Target: Endonuclease

Target sequence: MSGPSPTPPAWFVYLVRCRDNTLYCGIAKDLDRRLAEHNSADKGAKYTRGRRPVQLVYAEEVSSRAKATQREGRIKRMTRIQKKVLIQTGI

Starting nanobody, numbered sequentially along the chain: EVQLVESGGGLVQPGGSLTLSCAASGFTFTYYNMAWYRQAPGKKRELVAGIDVIDDTIYMDSVKGRFTISRDNAKNSVYLQMNSLRAEDTAVYYCAAKFIALTRSGEPNLYWGQGTLVTVSS

Co-folded model of the target and the binder:
């Protein structure tokens, strides 16, 4: 996980659904670890900390952190309906 | 081998009801957002209803209040209850399964059923 790898690293842009039915968008290199952090007692994001448990409902792989950050920004500006369409179709 | 097998289509009068079923196999069903699409002759395929991995739903406006999507993870199945059917609901209905994560190339991992014909006619 944190060890060396010859494989180019992947970045993910993802949506989780929180306990209060809101959607949180984030980026990560390791989705499994990041989801575990969101659902842990003392890790994750400020937004999700009070809204556990969260569950992954969408992810997309991108080739760099810069592309992930750009895509995250676009998704965060989507309305809830637009995010639900993204979840269902992948656009 | 992934399979999505639709059933339940047929001929029904306006105002009638039908239940479509889609049985899935060959993948881990609980990792897939499920949907029903439809395609009328000469038109593009359009999303009718979707249900994600935690049962949140979306509906196209013209079916809201008339159609209900549901999933049964124990049976690897998704359903579309169609009530108050209208002539404009006539179409081939397709079950679709989309993995919650896109591939490394950015393509959705998306599977389609063969379709089931619904005809609403008096």
């Amino acid at each position: 996980m944190s060890g060396p790898s010859p494989t180019p690293p992947a970045w993910f842009v993802y949506l989780v659904r929180c306990r209060d039915n809101t959607l949180y968008c984030g980026i990560a290199k390791d989705l499994d670890r990041r989801l575990a952090e969101h659902n842990s007692a003392d890790k994750g994001a400020k937004y999700t900390r009070g809204r556990r448990p969260v569950q992954l409902v969408y992810a997309e792989e991108v080739s760099s952190r810069a592309k992930a950050t750009q895509r995250e920004g676009r998704i965060k500006r989507m309305t809830r309906i637009q995010k639900k369409v993204l979840i269902q179709t992948g656009i | 081998e992934v399979q999505l097998v639709e059933s339940g289509g047929g001929l029904v009068q306006p105002g009638g009801s039908l239940t479509l079923s889609c049985a899935a196999s060959g993948f881990t069903f609980t990792y897939y957002n499920m949907a029903w699409y439809r395609q009328a002759p000469g038109k593009k395929r359009e999303l009718v209803a979707g249900i994600d991995v935690i049962d949140d739903t979306i509906y196209m406006d013209s079916v809201k209040g008339r159609f209900t999507i549901s999933r049964d993870n124990a049976k690897n199945s998704v359903y579309l209850q169609m009530n108050s059917l209208r002539a404009e609901d006539t179409a081939v209905y397709y079950c679709a399964a989309k993995f919650i994560a896109l591939t490394r190339s950015g393509e959705p991992n998306l599977y389609w059923g063969q379709g089931t014909l619904v005809t609403v006619s008096s």

Nothing was tested at the bench; all structures and effects on binding are computed predictions.

## Mutant 1: I100V

I100V, in CDR3, outperformed the starting design in silico and became the template. Like isoleucine, valine rested against target Leu56 and Val57 and formed a backbone hydrogen bond with Ala59. Elsewhere, binder Lys98 gained a hydrogen bond to the backbone of target Thr89, while binder Arg104 lost one to target Pro8. These contacts did not clearly explain the gain.

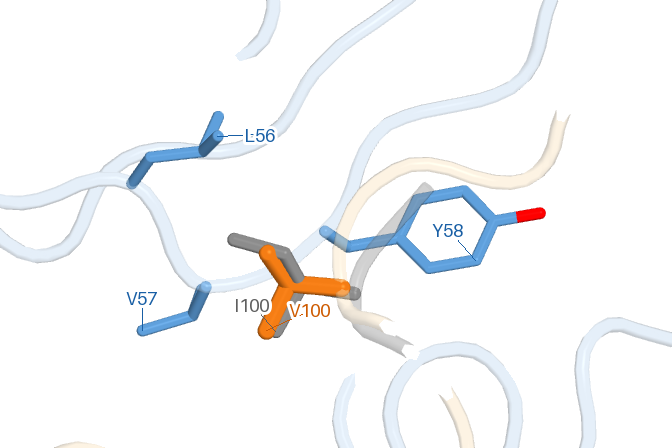
I100V beside target Leu56, Val57 and Tyr58, with the old side chain in gray, the new one in orange and target residues in blue. Dashes in these pictures mark polar contacts in a single prediction; the discussion ignores those that don't recur across predictions.

## Mutant 2: N33S

With N33S in CDR1, predicted affinity was lower than the template's. Binder Asn33 had hydrogen-bonded to the target backbone at Val57 and Ile87, whereas serine only grazed Ile87 and Gln88, probably being too short to span the gap. New bonds from the binder's backbone to target Gln88 apparently did not compensate.

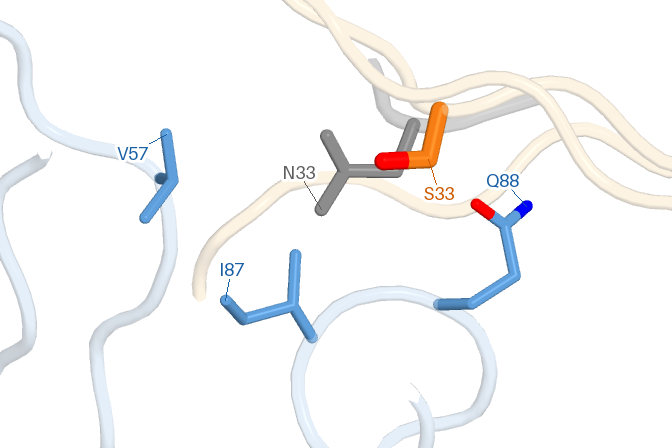
N33S with target Val57, Ile87 and Gln88.

## Mutant 3: N33L+L102N

N33L+L102N was predicted to bind much more weakly, and no reliable complex emerged. Leucine could not supply the side-chain hydrogen bonds of binder Asn33, and in CDR3 a polar group replaced the leucine that had lain against target Tyr58 and Glu60. Either replacement could have been responsible.

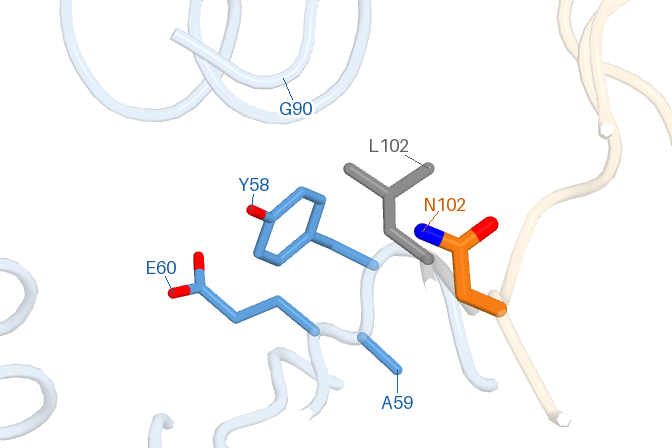
L102N with target Tyr58, Ala59, Glu60 and Gly90.

## Mutant 4: G50A

The CDR2 replacement G50A was predicted to be very harmful. Binder Gly50 had made only glancing contact with target Gln88, and the alanine mutant could not be placed on the target with confidence. There may have been no room for even a methyl group, or the binder may have needed glycine's backbone freedom.

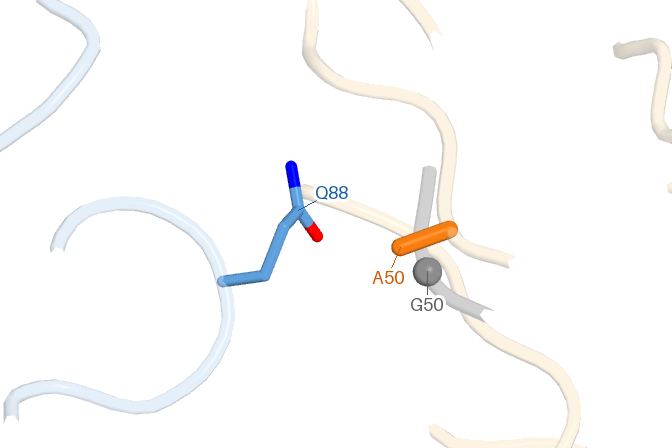
G50A next to target Gln88.

## Mutant 5: I54V+A101I

I54V+A101I was predicted to bind much more tightly, and both replacements entered the template. In CDR2, Val54 stayed against target Arg17 and Gln55 but no longer reached Val57. In CDR3, Ala101 had scarcely met target Leu31 and Ala59, whereas isoleucine nestled among Phe12, Leu31, Leu56 and Ala59. Filling this hydrophobic patch was a plausible source of the gain, although neither replacement was tried alone.

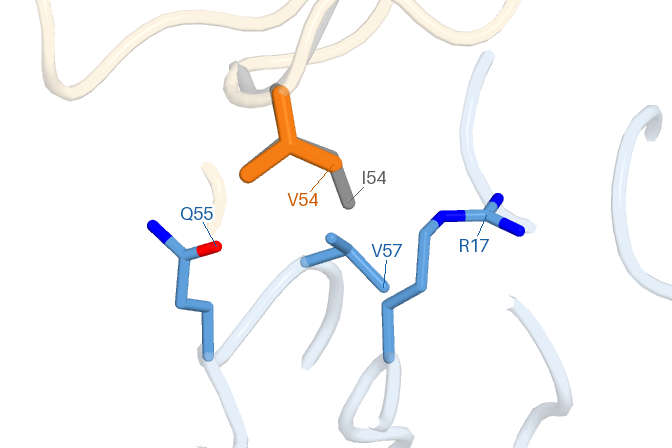
I54V with target Arg17, Gln55 and Val57.

## Mutant 6: I101W

I101W underperformed the template in silico by a wide margin. Tryptophan retained contact with target Leu31, Leu56 and Ala59, but lost Phe12 and met the charged Asp32 instead. The rigid indole was probably too bulky to settle where isoleucine had fitted.

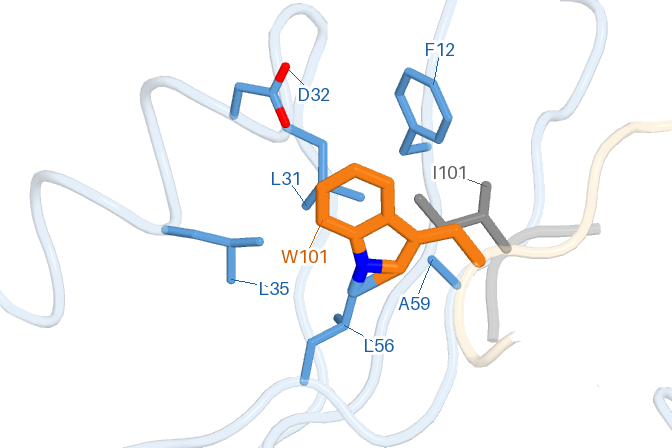
I101W among target Phe12, Leu31, Asp32, Leu35, Leu56 and Ala59.

## Mutant 7: N33R+L102Y

For N33R+L102Y, predicted affinity was lower. Binder Arg33 kept the hydrogen bond to target Ile87 and leaned on Tyr58, but lost the bond to Val57. Binder Tyr102 preserved the backbone pairing with target Ala59 and Glu61 while trading contact with Tyr58 for Ile91. The salt bridge from binder Asp52 to target Arg17 also disappeared. The cost could not be assigned to either replacement.

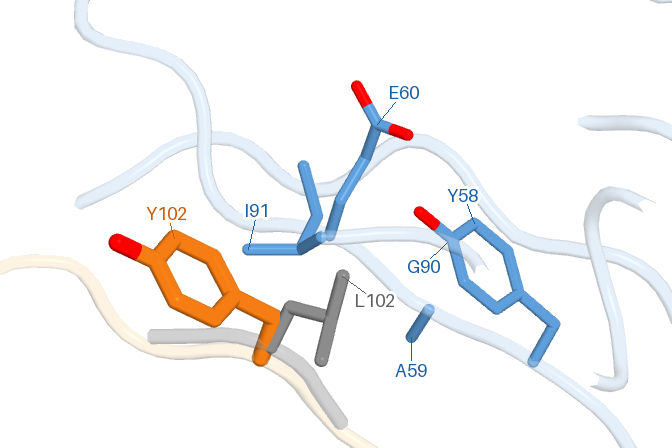
L102Y with target Tyr58, Ala59, Glu60, Gly90 and Ile91.

## Mutant 8: N33P+V53I

Together, N33P+V53I were predicted to be severely harmful, leaving no dependable binding geometry. Proline lacks the amide through which binder Asn33 had bonded to the target, and it also constrains the backbone. Isoleucine added bulk in CDR2, where binder Val53 had already met target Val57. Their separate effects remained unknown.

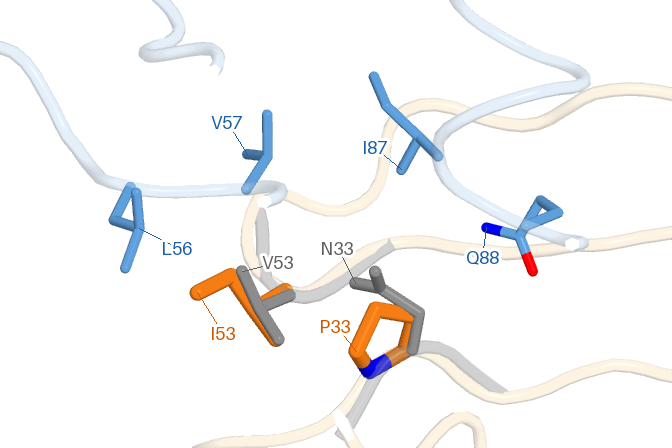
N33P+V53I superimposed on the template's pose, with target Leu56, Val57, Ile87 and Gln88.

## Mutant 9: N33Y

N33Y alone gave a far lower predicted affinity. The mutant's position on the target was too uncertain for contacts to be read. A large aromatic ring presumably could not reproduce the compact link that asparagine had made between target Val57 and Ile87.

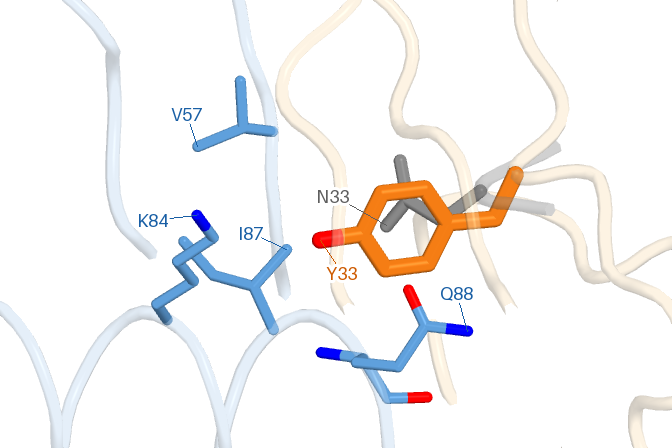
N33Y with target Val57, Lys84, Ile87 and Gln88.

## Mutant 10: N33Y+R104H

N33Y+R104H greatly underperformed in silico and yielded no trustworthy complex. In the template, Arg104 of CDR3 had formed a salt bridge with target Glu61, which a shorter, mostly neutral histidine would be unlikely to keep. However, N33Y had produced a large drop by itself, so this mutant said little about R104H.

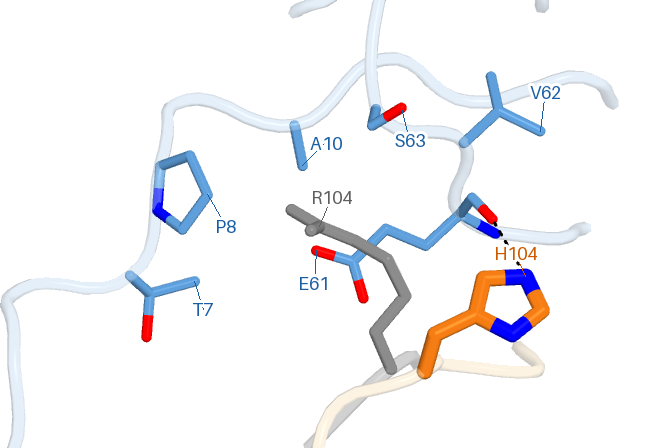
R104H with target Thr7, Pro8, Ala10, Glu61, Val62 and Ser63.

## Mutant 11: V53L

The V53L mutant was predicted to bind more weakly. Binder Val53 had sat against target Val57, but leucine, despite its greater length, only brushed Leu56 and Val57. Neighboring contacts increased, including that of binder Val54 with target Val57, yet position 53 seemed better served by valine's compact, beta-branched shape.

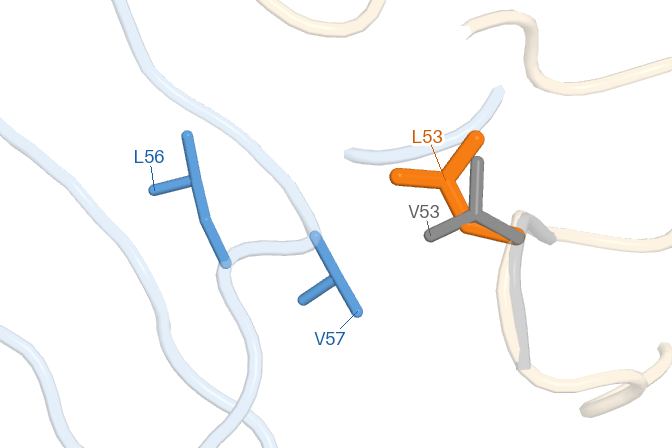
V53L beside target Leu56 and Val57.

## Mutant 12: A35Q+L102F

A35Q+L102F was predicted to be harmful. In CDR1, Gln35 hydrogen-bonded to the side chain and backbone of target Gln88, which alanine had hardly reached. Binder Phe102 kept its backbone pairing but lost contact with target Tyr58, and binder Arg104 gave up its bonds to target Glu61 for a salt bridge with Glu60. The disturbance along CDR3 may have outweighed the new hydrogen bonds, though the replacements were not separated.

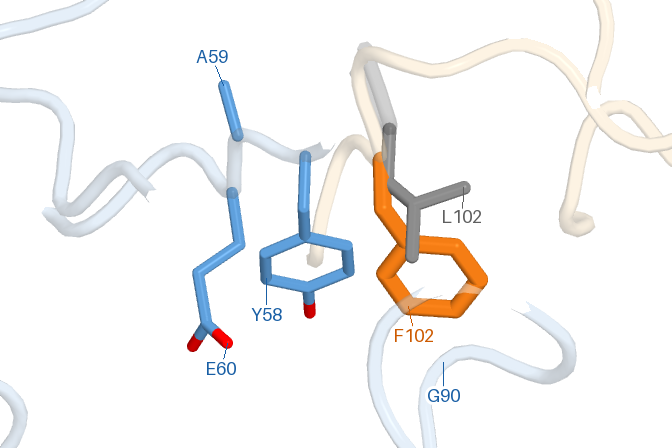
L102F with target Tyr58, Ala59, Glu60 and Gly90.

## Mutant 13: K98L

With K98L in CDR3, predicted affinity was higher, and the mutant became the template. Lysine had hydrogen-bonded to the backbone of target Ile87 and lain along Gln88 and Thr89. Leucine kept only the Thr89 contact, and binder Arg104 lost its salt bridge to target Glu61 and its contact with Ser63. These losses did not explain the gain; possibly leucine avoided the cost of partly burying a charge.

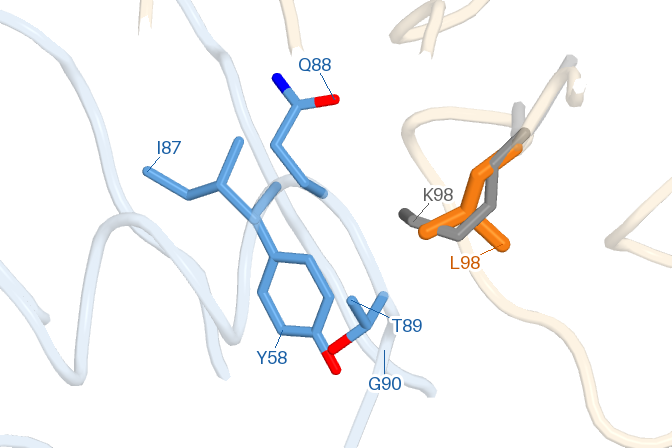
K98L with target Tyr58, Ile87, Gln88, Thr89 and Gly90.

## Mutant 14: Y31R+P108G

Y31R+P108G was predicted to be helpful, and both replacements were carried forward. Neither position 31 in CDR1 nor position 108 in CDR3 made lasting contact with the target, before or after. Binder Arg104 nevertheless regained its salt bridge with target Glu61 and its contact with Ser63. An indirect effect on loop shape was possible, but could not be traced to either replacement.

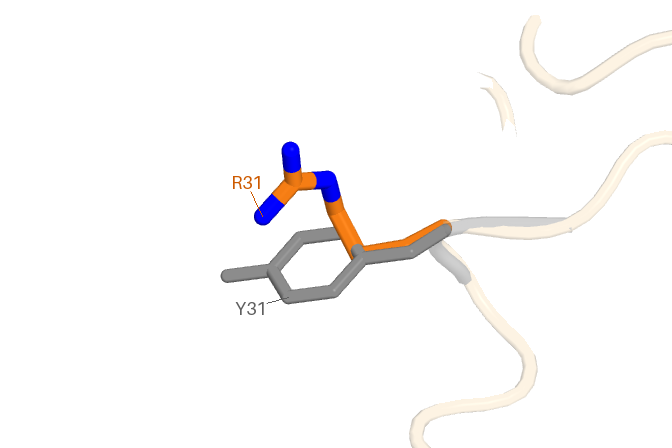
Y31R, with no target residue near enough to be drawn.

## Mutant 15: G50H+I58Y

The CDR2 pair G50H+I58Y was predicted to bind far more weakly than the template. Binder His50 pressed against target Ile87 and Gln88 and hydrogen-bonded to the latter, which glycine had only skimmed. Binder Ile58 had contacted target Lys84 and Val85, whereas tyrosine met Val85 and Gln88. Crowding against this helix would fit the earlier G50A result, although the tyrosine could also have contributed.

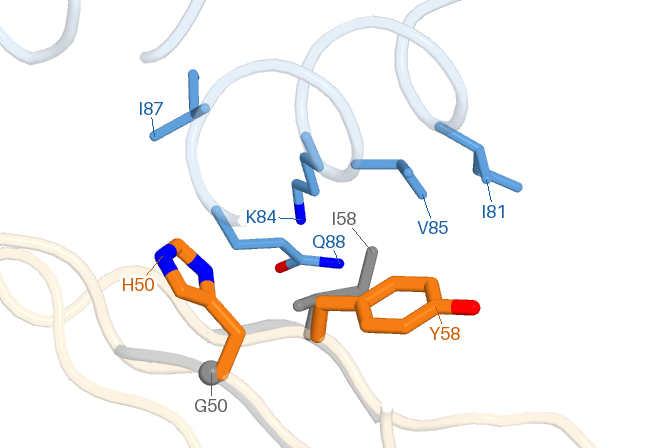
G50H+I58Y with target Ile81, Lys84, Val85, Ile87 and Gln88.

## Mutant 16: V54A+V100I

V54A+V100I left predicted affinity essentially unchanged, and the template was retained. Binder Ala54 still touched target Arg17 but lost Gln55, to which the backbone of binder Val53 now hydrogen-bonded. Binder Ile100 added contact with target Leu56 while keeping Val57 and Ala59. Since valine had earlier been preferred at position 100, the replacements may have offset each other, or that preference may have faded in this template.

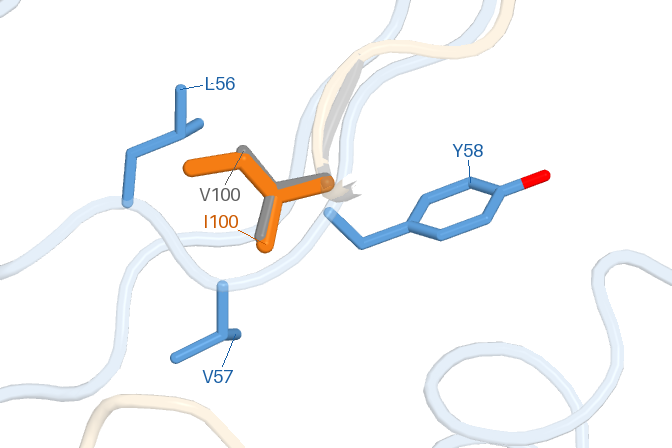
V100I beside target Leu56, Val57 and Tyr58.

## Final design

The best design overall was mutant 14, which carried Y31R+I54V+K98L+I100V+A101I+P108G. It far outperformed the starting nanobody in silico, and its interface was modelled with confidence.

Final sequence: EVQLVESGGGLVQPGGSLTLSCAASGFTFTRYNMAWYRQAPGKKRELVAGIDVVDDTIYMDSVKGRFTISRDNAKNSVYLQMNSLRAEDTAVYYCAALFVILTRSGEGNLYWGQGTLVTVSS

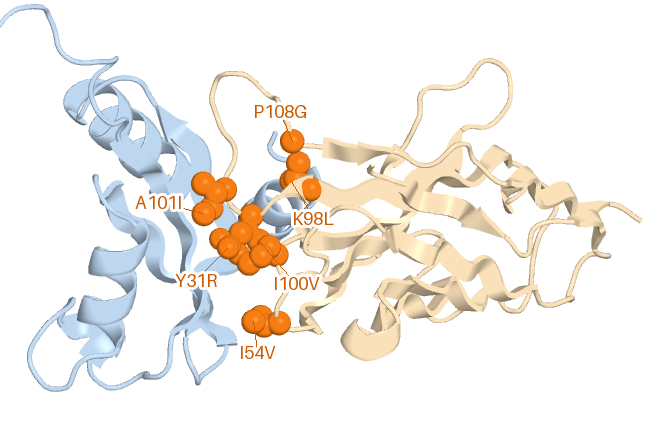
The whole final complex, with the target in pale blue, the binder in pale orange and side chains that differ from the start as orange spheres.

## What the target wants

The predictions favored a CDR3 that paired its backbone with the target strand at Ala59 and Glu61 and presented medium-sized aliphatic side chains. On the binder, that meant valine at 100, isoleucine at 101 facing the hydrophobic patch around target Phe12 and Leu31, and leucine at 102 against target Tyr58. Leucine was preferred to lysine at binder position 98, and binder Arg104 supplied a salt bridge to target Glu61.

Outside CDR3, the favored binder kept Asn33 to link the backbones of target Val57 and Ile87, Gly50 beside target Gln88, and Val53 against target Val57. Position 54 appeared to accept small aliphatic residues. Binder Asp52 and Asp56 complemented the basic patch of target Arg17 and Lys84, though neither was varied.

The predictions argued against replacing binder Asn33 or Gly50, and against leucine at 53 or tryptophan at 101. Polar or aromatic residues at 102, glutamine at 35 and tyrosine at 58 were also suspect, but were seen only alongside other replacements. Overall, a close fit from modest side chains was favored over extra bulk, even when that bulk brought new hydrogen bonds.